A nanobody against an Oceanidesulfovibrio HPr family protein

The target is an HPr family phosphocarrier protein from Oceanidesulfovibrio: MAERKDTMENAENGDVLTARTEVRVMNEQGLHARPAAKLAQEAQKYGCEVYLVAGDERVDAKSVVDILTLAAAHGTDLVLETQGEGASEAADRLALFFRNRFEDTV

The starting nanobody, numbered sequentially along its chain, is: EVQLVESGGGLVQAGGSLRLFCAASGFTSDYAYEAWLRQAPGKRREWVALIRGDGSTEYADSVKDRFTISRDNAKNTVSLQMNSLKPEDTAIYFCARFSWYGPGLWGQGTQVTVSS

Backbone model:
């Protein structure tokens, strides 16, 4: 059974709702164009800002090309960061997307 | 093994133009997007233009109406026409080919320097 890395951290700074959760790239071929497109499409459904963070790199998760610049391989740990109204729900739903390998079919 | 090689970079005066080319050494049939990205000193690499398999294009706001991405399928090349260049366009420019089902390909980059 694959271990789920579903750590949620909700931080409210008074002026901005922010959520951060750890996610892992489970796709065998990494975060390539198909999963990146699916992630961006799902992220675009939320009005809040959505980012993926890999070390010092922080990219807009609503942009397929930005996601692809991370070149995240299988097993890479990332932080999913959301800001604004609905940030916590967006983080939860998008983290589930990572666990389901972006609904890949074998 | 397929490789991407950029060319056409150089030094140009502000207001000038350059055309970059990206040639692939082999054929791949599963690419989703081809793109040009740039990296200025001390900044992260960012995309500037992309072209999809259906020929549709998209541009970053900072280059919209000044840059044009094109693909020549017969020559297996992608180009970037850069007009009205500004000093802030100074960067190493990379081409990339993103695959639907596997890792993408990246070129080694070509330097573009725009002097005022």
């Amino acid at each position: 059974m694959a271990e789920r890395k579903d750590t949620m951290e909700n931080a409210e700074n008074g002026d901005v709702l922010t959520a951060r959760t750890e996610v892992r790239v489970m796709n065998e071929q990494g975060l390539h164009a198909r999963p990146a497109a699916k992630l961006a499409q799902e992220a675009q459904k939320y009005g809040c800002e959505v980012y993926l963070v890999a070390g010092d790199e922080r990219v807009d998760a609503k942009s397929v090309v930005d996601i692809l610049t991370l070149a995240a391989a299988h097993g890479t740990d990332l932080v999913l960061e959301t800001q604004g109204e609905g940030a916590s729900e967006a983080a939860d739903r998008l983290a589930l997307f990572f666990r389901n390998r972006f609904e890949d079919t074998v | 093994e397929v490789q991407l090689v950029e060319s056409g970079g150089g030094l140009v005066q502000a207001g000038g133009s350059l055309r970059l080319f990206c040639a692939a050494s082999g054929f791949t049939s599963d690419y989703a997007y081809e793109a040009w990205l740039r990296q200025a000193p001390g900044k992260r690499r960012e995309w500037v233009a992309l072209i999809r398999g259906d020929g549709s294009t998209e541009y970053a706001d900072s280059v919209k109406d000044r840059f044009t991405i094109s693909r020549d399928n017969a020559k297996n090349t992608v180009s970037l026409q850069m007009n009205s260049l500004k000093p802030e366009d100074t960067a190493i420019y990379f081409c990339a080919r993103f695959s639907w089902y596997g890792p993408g390909l990246w070129g080694q980059g070509t330097q573009v320097t725009v002097s005022s």

All structures and binding effects here are predictions from modeled interfaces, not measurements.

The first mutant changes Tyr101 to Asp and Gly102 to Leu in the nanobody's CDR3, and the pair seems favorable to predicted binding. Tyr101 rests against target Arg34, whereas Asp forms a salt bridge with it, a natural match of carboxylate and guanidinium. Leu102 only grazes target His32, much as the glycine did. The charge pair is the likelier source of the gain, though the replacements come together. This mutant becomes the baseline.

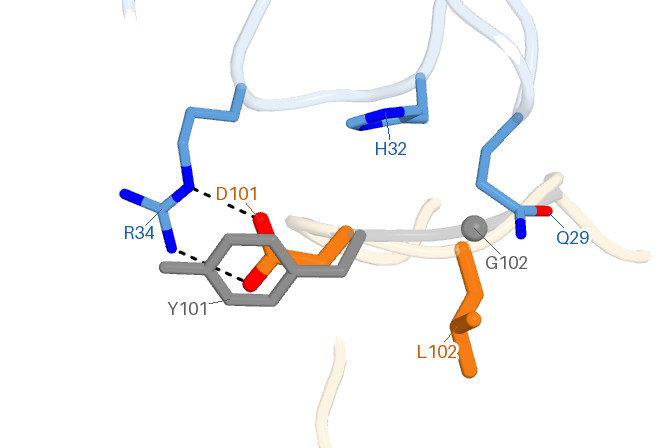
Tyr101 to Asp and Gly102 to Leu near target Gln29, His32 and Arg34, with old side chains in gray, new ones in orange and target residues in blue. Each close-up shows one of several predicted models, with close polar atoms joined by dashes; a bond that most other predictions lack is treated as absent in the text.

For Tyr33 to Val in CDR1 with Leu50 to Met in CDR2, the computed outcome is a loss of engagement. The binder's tyrosine lies across a nonpolar patch formed by target Ala33, Val64 and Leu68, and the much shorter valine keeps no steady hold on it. Met50 meets target Val65 as the leucine does. The lost packing may be the cost, and the baseline stays.

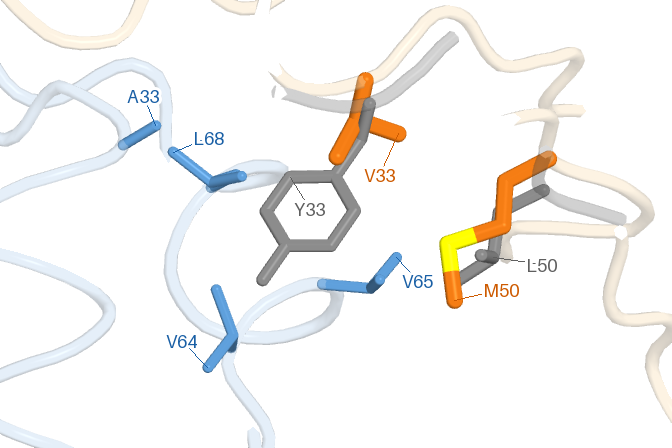
Tyr33 to Val and Leu50 to Met beside target Ala33, Val64, Val65 and Leu68.

When Leu50 to Met is modeled with Ser99 to Lys and Pro103 to Ala in CDR3, the complex is strongly destabilized. In the baseline, Leu50 touches target Val65, Ser99 makes a main-chain hydrogen bond with target Ala33, and Pro103 leans on target Gln29. The mutant has no reliable docking position, so there are no new contacts to compare and no single replacement can be blamed.

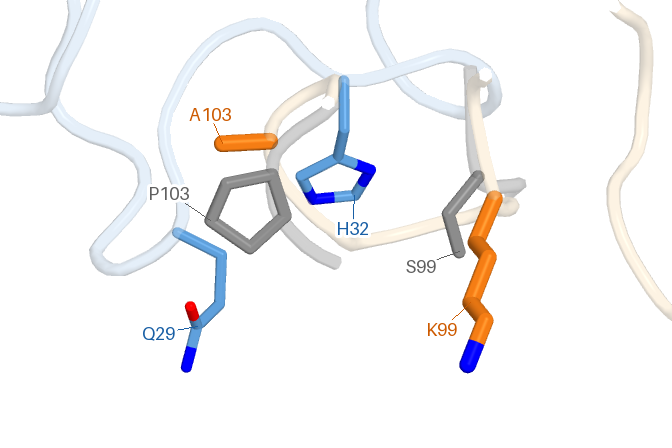
Ser99 to Lys and Pro103 to Ala, laid onto the baseline pose, with target Gln29 and His32.

Phe98 to Tyr with Ser99 to Arg, both in CDR3, appears inconsequential for predicted binding. Tyrosine keeps an aromatic ring against target Leu68, and Arg99 keeps the bond to target Ala33, which uses only backbone atoms. Framework Trp106 loses its contact with target Thr69. Position 99 can evidently accept a long, positive side chain, so charge alone is a poor explanation for the preceding lysine mutant. The baseline is unchanged.

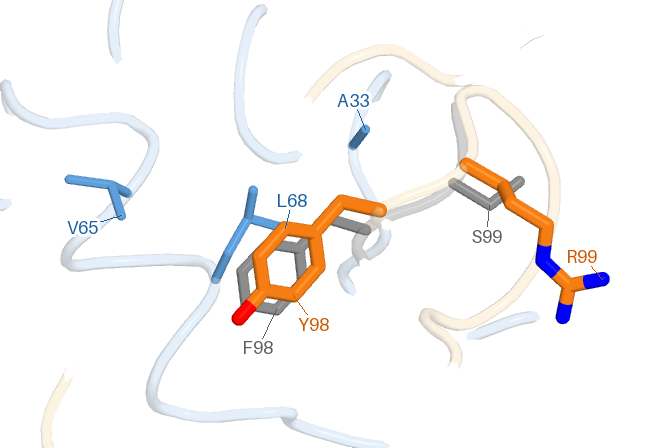
Phe98 to Tyr and Ser99 to Arg near target Ala33, Val65 and Leu68.

The predicted result of Ser29 to Ile in CDR1, Arg52 to Tyr in CDR2 and Leu102 to Ser is poorer engagement. Binder positions 29 and 52 make no lasting contact before or after, and Ser102 skims target Gln29 and His32 where leucine skimmed the histidine. The contacts do not explain this loss, and the mutant is set aside.

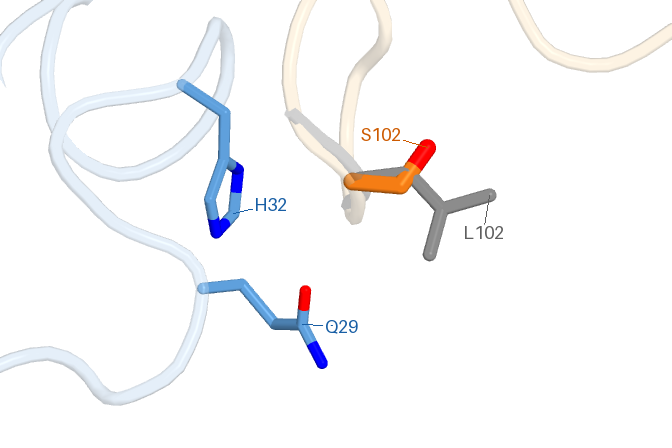
Leu102 to Ser beside target Gln29 and His32.

Modeling Phe98 to Gly with Leu102 to Ser destabilizes the complex severely, and no convincing pose emerges. Glycine removes the ring that covers target Leu68 and gives the start of CDR3 more freedom to move. Since the mutant just before also carries Ser102 and still docks, the missing phenylalanine is the stronger suspect.

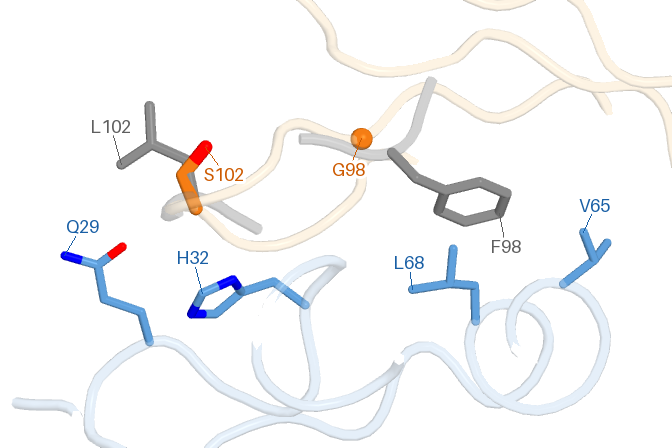
Phe98 to Gly and Leu102 to Ser with target Gln29, His32, Val65 and Leu68.

Leu50 to Asp with Leu102 to Val looks unfavorable to binding in the model. Asp50 still sits against target Val65, but a carboxylate gives up water there without gaining a polar partner, which is probably costly. Binder Tyr33 also slips off target Leu68, while Val102 remains at the fringe near target Gln29 and His32. Neither replacement is kept.

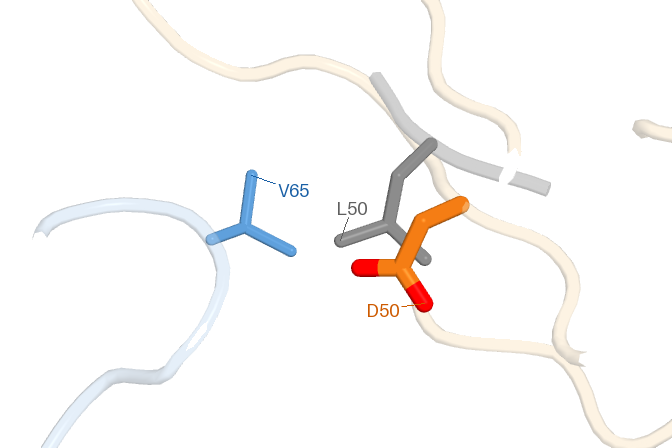
Leu50 to Asp against target Val65.

With Tyr33 to Phe and Asp101 to Leu, the expected effect on engagement is a loss. The binder's ring now meets target Val65 and Leu68, leaving Ala33 and Val64, so it remains on nonpolar surface. Leu101 cannot form the salt bridge and merely brushes target His32 and Arg34. That is the larger chemical change and plausibly the more damaging one.

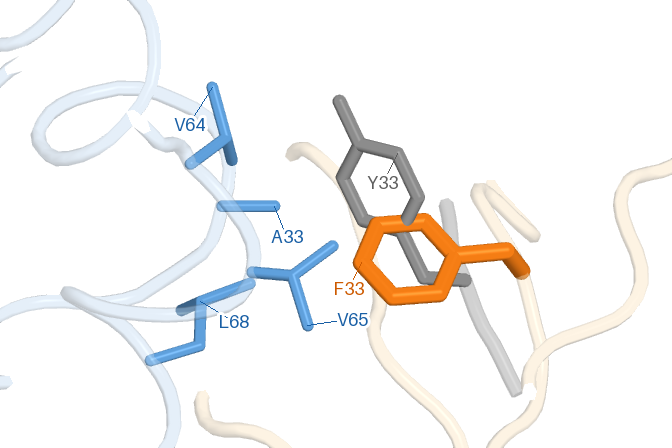
Tyr33 to Phe among target Ala33, Val64, Val65 and Leu68.

When Tyr33 to Asn and Leu102 to Glu are modeled, the complex is greatly destabilized and cannot be placed with confidence. A small polar amide is a poor substitute for a ring over target Ala33, Val64 and Leu68. Glutamate meanwhile adds a negative charge next to the binder's own Asp101, at a position that hardly reached target His32. Either could contribute.

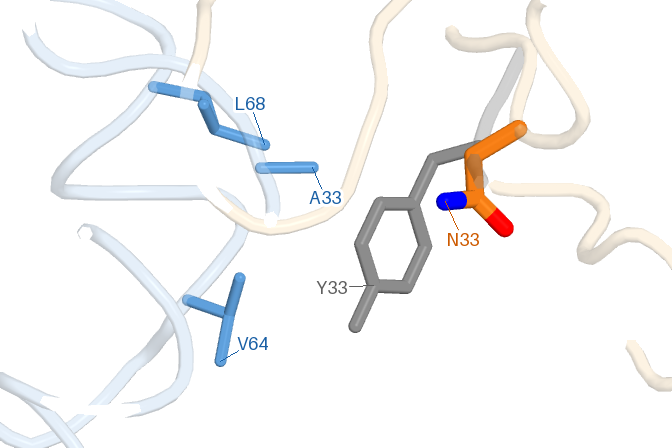
Tyr33 to Asn, laid onto the baseline pose, with target Ala33, Val64 and Leu68.

Gly53 to Ser in CDR2 with Asp101 to Tyr seems unfavorable to predicted binding. Binder position 53 has no stable contact as either residue, while the restored tyrosine trades the salt bridge for simple packing on target Arg34. An indirect effect of Ser53 is possible, but both mutants that remove Asp101 fare worse, which supports the value of the charge pair. The aspartate stays.

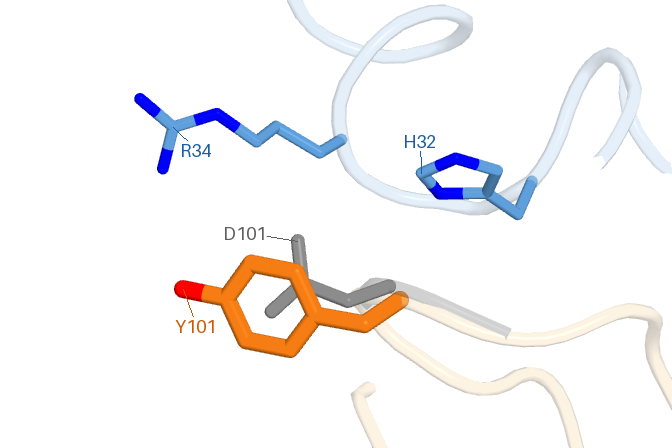
Asp101 to Tyr beside target His32 and Arg34.

The computed outcome of Phe98 to Pro, Trp100 to Glu and Pro103 to Val, all in CDR3, is a large loss of engagement. In the baseline, Trp100 packs against target Ala33 and Arg34 and makes backbone hydrogen bonds with His32 and Arg34, flanked by Phe98 on target Leu68 and Pro103 on target Gln29. The mutant finds no dependable pose. Removing both aromatic side chains and moving the loop's proline probably disrupts shape as well as packing, whatever the glutamate might offer Arg34.

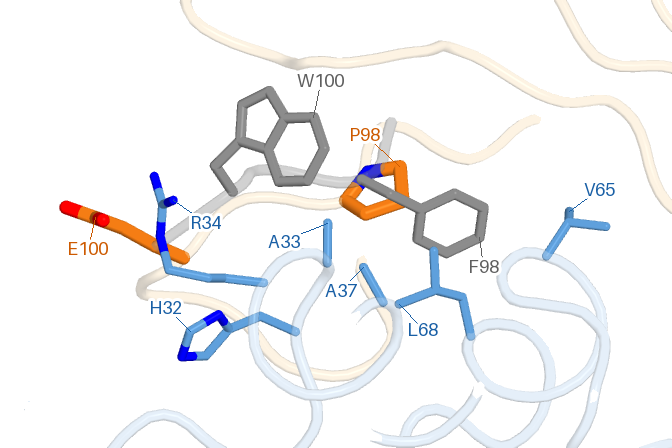
Phe98 to Pro and Trp100 to Glu, laid onto the baseline pose, with target His32, Ala33, Arg34, Ala37, Val65 and Leu68.

Once Tyr33 to Ile and Ser99 to Phe are modeled, the complex is stabilized. Ile33 packs against just Val64 of the target patch that tyrosine covered, and Phe99 keeps the same main-chain bond to target Ala33. The contacts offer no clear reason for the gain. Phenylalanine may support the loop's conformation, but its effect cannot be separated from the isoleucine's. Both pass into the new baseline.

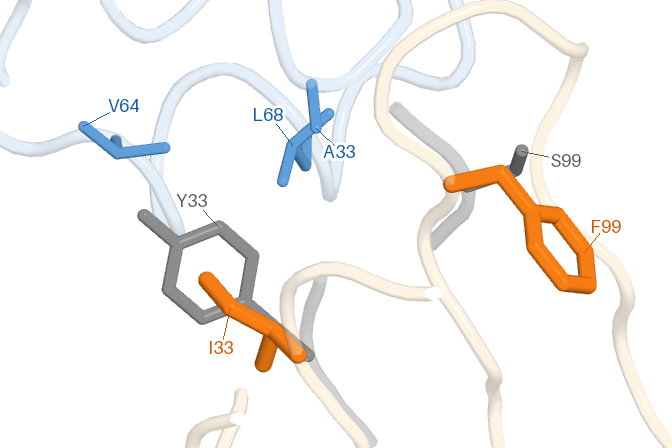
Tyr33 to Ile and Ser99 to Phe near target Ala33, Val64 and Leu68.

Ser29 to Pro, Leu102 to Ser and Pro103 to His together appear favorable to predicted binding. Binder Pro29 has no steady contact, and position 102 still only grazes target Gln29 and His32. The visible change is at 103, where packing on Gln29 gives way to a backbone hydrogen bond, which may help secure this edge of the interface. Ser102 also occurs in mutants that fare worse, so it has no consistent effect to claim. All three replacements join the baseline.

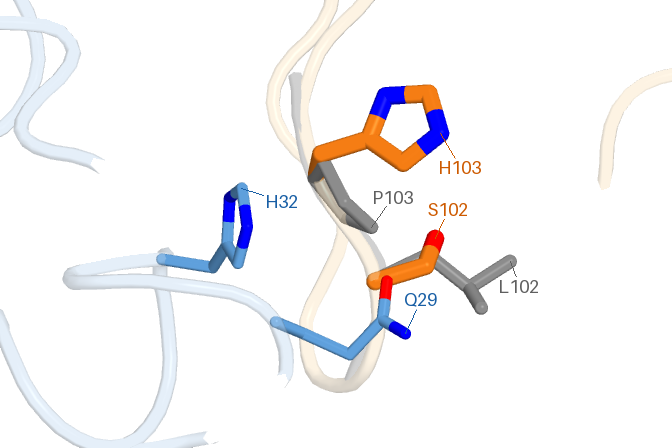
Leu102 to Ser and Pro103 to His beside target Gln29 and His32.

For Phe99 to Ser with His103 to Pro, the predicted outcome is weaker engagement. Ser99 preserves the main-chain bond to target Ala33, but proline returns to packing on target Gln29 without the hydrogen bond. This suggests that Phe99, His103 or both contribute to the earlier gains, and both are retained.

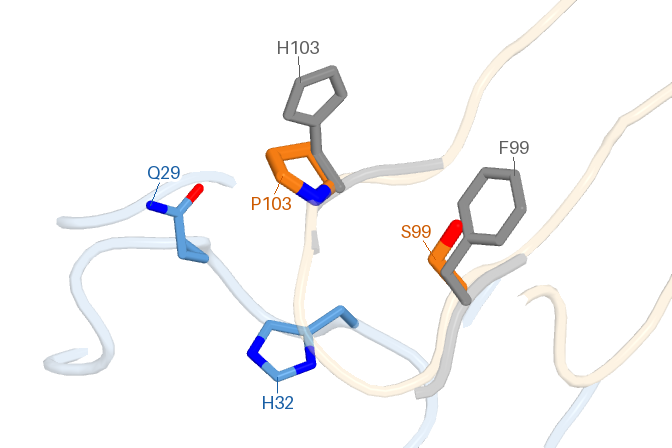
Phe99 to Ser and His103 to Pro with target Gln29 and His32.

When Ile33 to Tyr, Phe99 to Ser and Ser102 to Gly are modeled, the complex is sharply destabilized, with no trustworthy pose. In this baseline Ile33 only lightly touches target Val64, Val65 and Leu68, Phe99 bonds to target Ala33 through its backbone, and Ser102 is peripheral, so the contacts do not account for so large a drop. All three incoming residues are present in the starting nanobody, which does dock, suggesting that their effect depends on the rest of the loops.

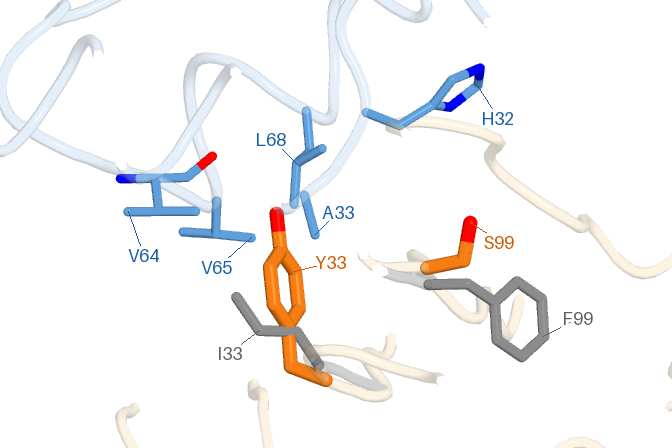
Ile33 to Tyr and Phe99 to Ser, laid onto the baseline pose, with target His32, Ala33, Val64, Val65 and Leu68.

Leu50 to Asn with Phe98 to Asp seems highly unfavorable to predicted binding, and again the docking is unresolved. Polar groups replace the hydrophobic side chains that cover target Val65 and Leu68. The cost of burying them is a likely explanation, consistent with the earlier Asp50 mutant, and the baseline stands.

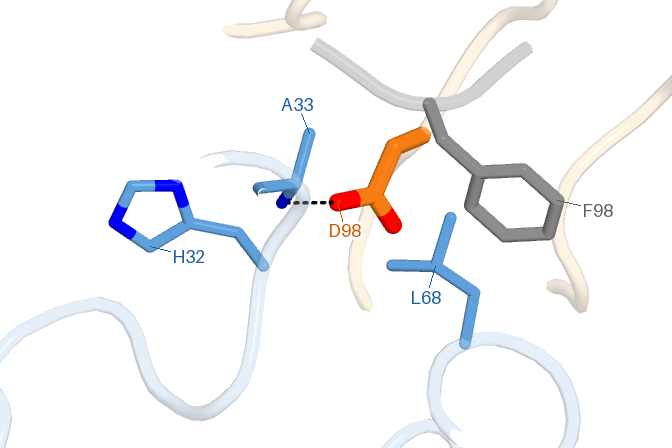
Phe98 to Asp near target His32, Ala33 and Leu68.

The best design overall carries Ser29 to Pro, Tyr33 to Ile, Ser99 to Phe, Tyr101 to Asp, Gly102 to Ser and Pro103 to His. It is predicted to bind far better than the start, with moderate confidence in its interface. Its sequence is: EVQLVESGGGLVQAGGSLRLFCAASGFTPDYAIEAWLRQAPGKRREWVALIRGDGSTEYADSVKDRFTISRDNAKNTVSLQMNSLKPEDTAIYFCARFFWDSHGLWGQGTQVTVSS

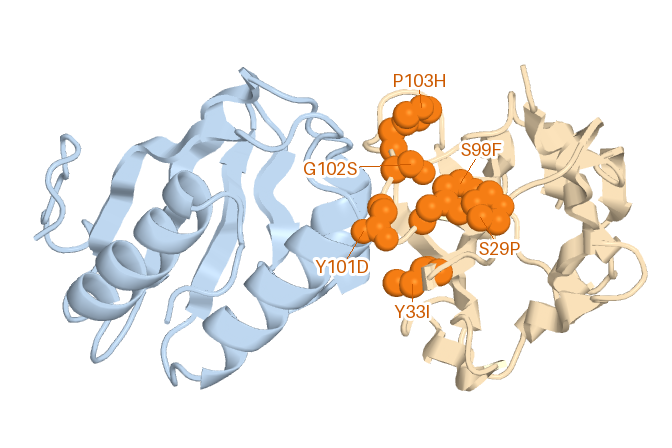
The whole final complex, with the target in pale blue, the binder in pale orange and side chains that differ from the start as orange spheres.

Against this target, the predictions favor hydrophobic cover for the helical surface around Val65, Leu68 and Thr69, supplied respectively by binder Trp47 and Leu50, an aromatic ring at 98, and Leu37. Framework Trp47 also hydrogen bonds to target Asp66, and framework Arg44 forms a salt bridge with target Glu57, although no mutant tests the framework positions. They also favor a CDR3 whose backbone at 99 and 100 bonds to target Ala33 and Arg34, with Trp100 packed on those residues, an acidic side chain at 101 for Arg34, and His103 placed for a backbone hydrogen bond with target Gln29. Ile33 and Phe99 are favored as a pair, while position 102 makes little direct contact. The changes to avoid, all judged in combination with others, are polar residues at binder positions 33 and 50, loss of the rings at 98 and 100, and loss of the charge at 101.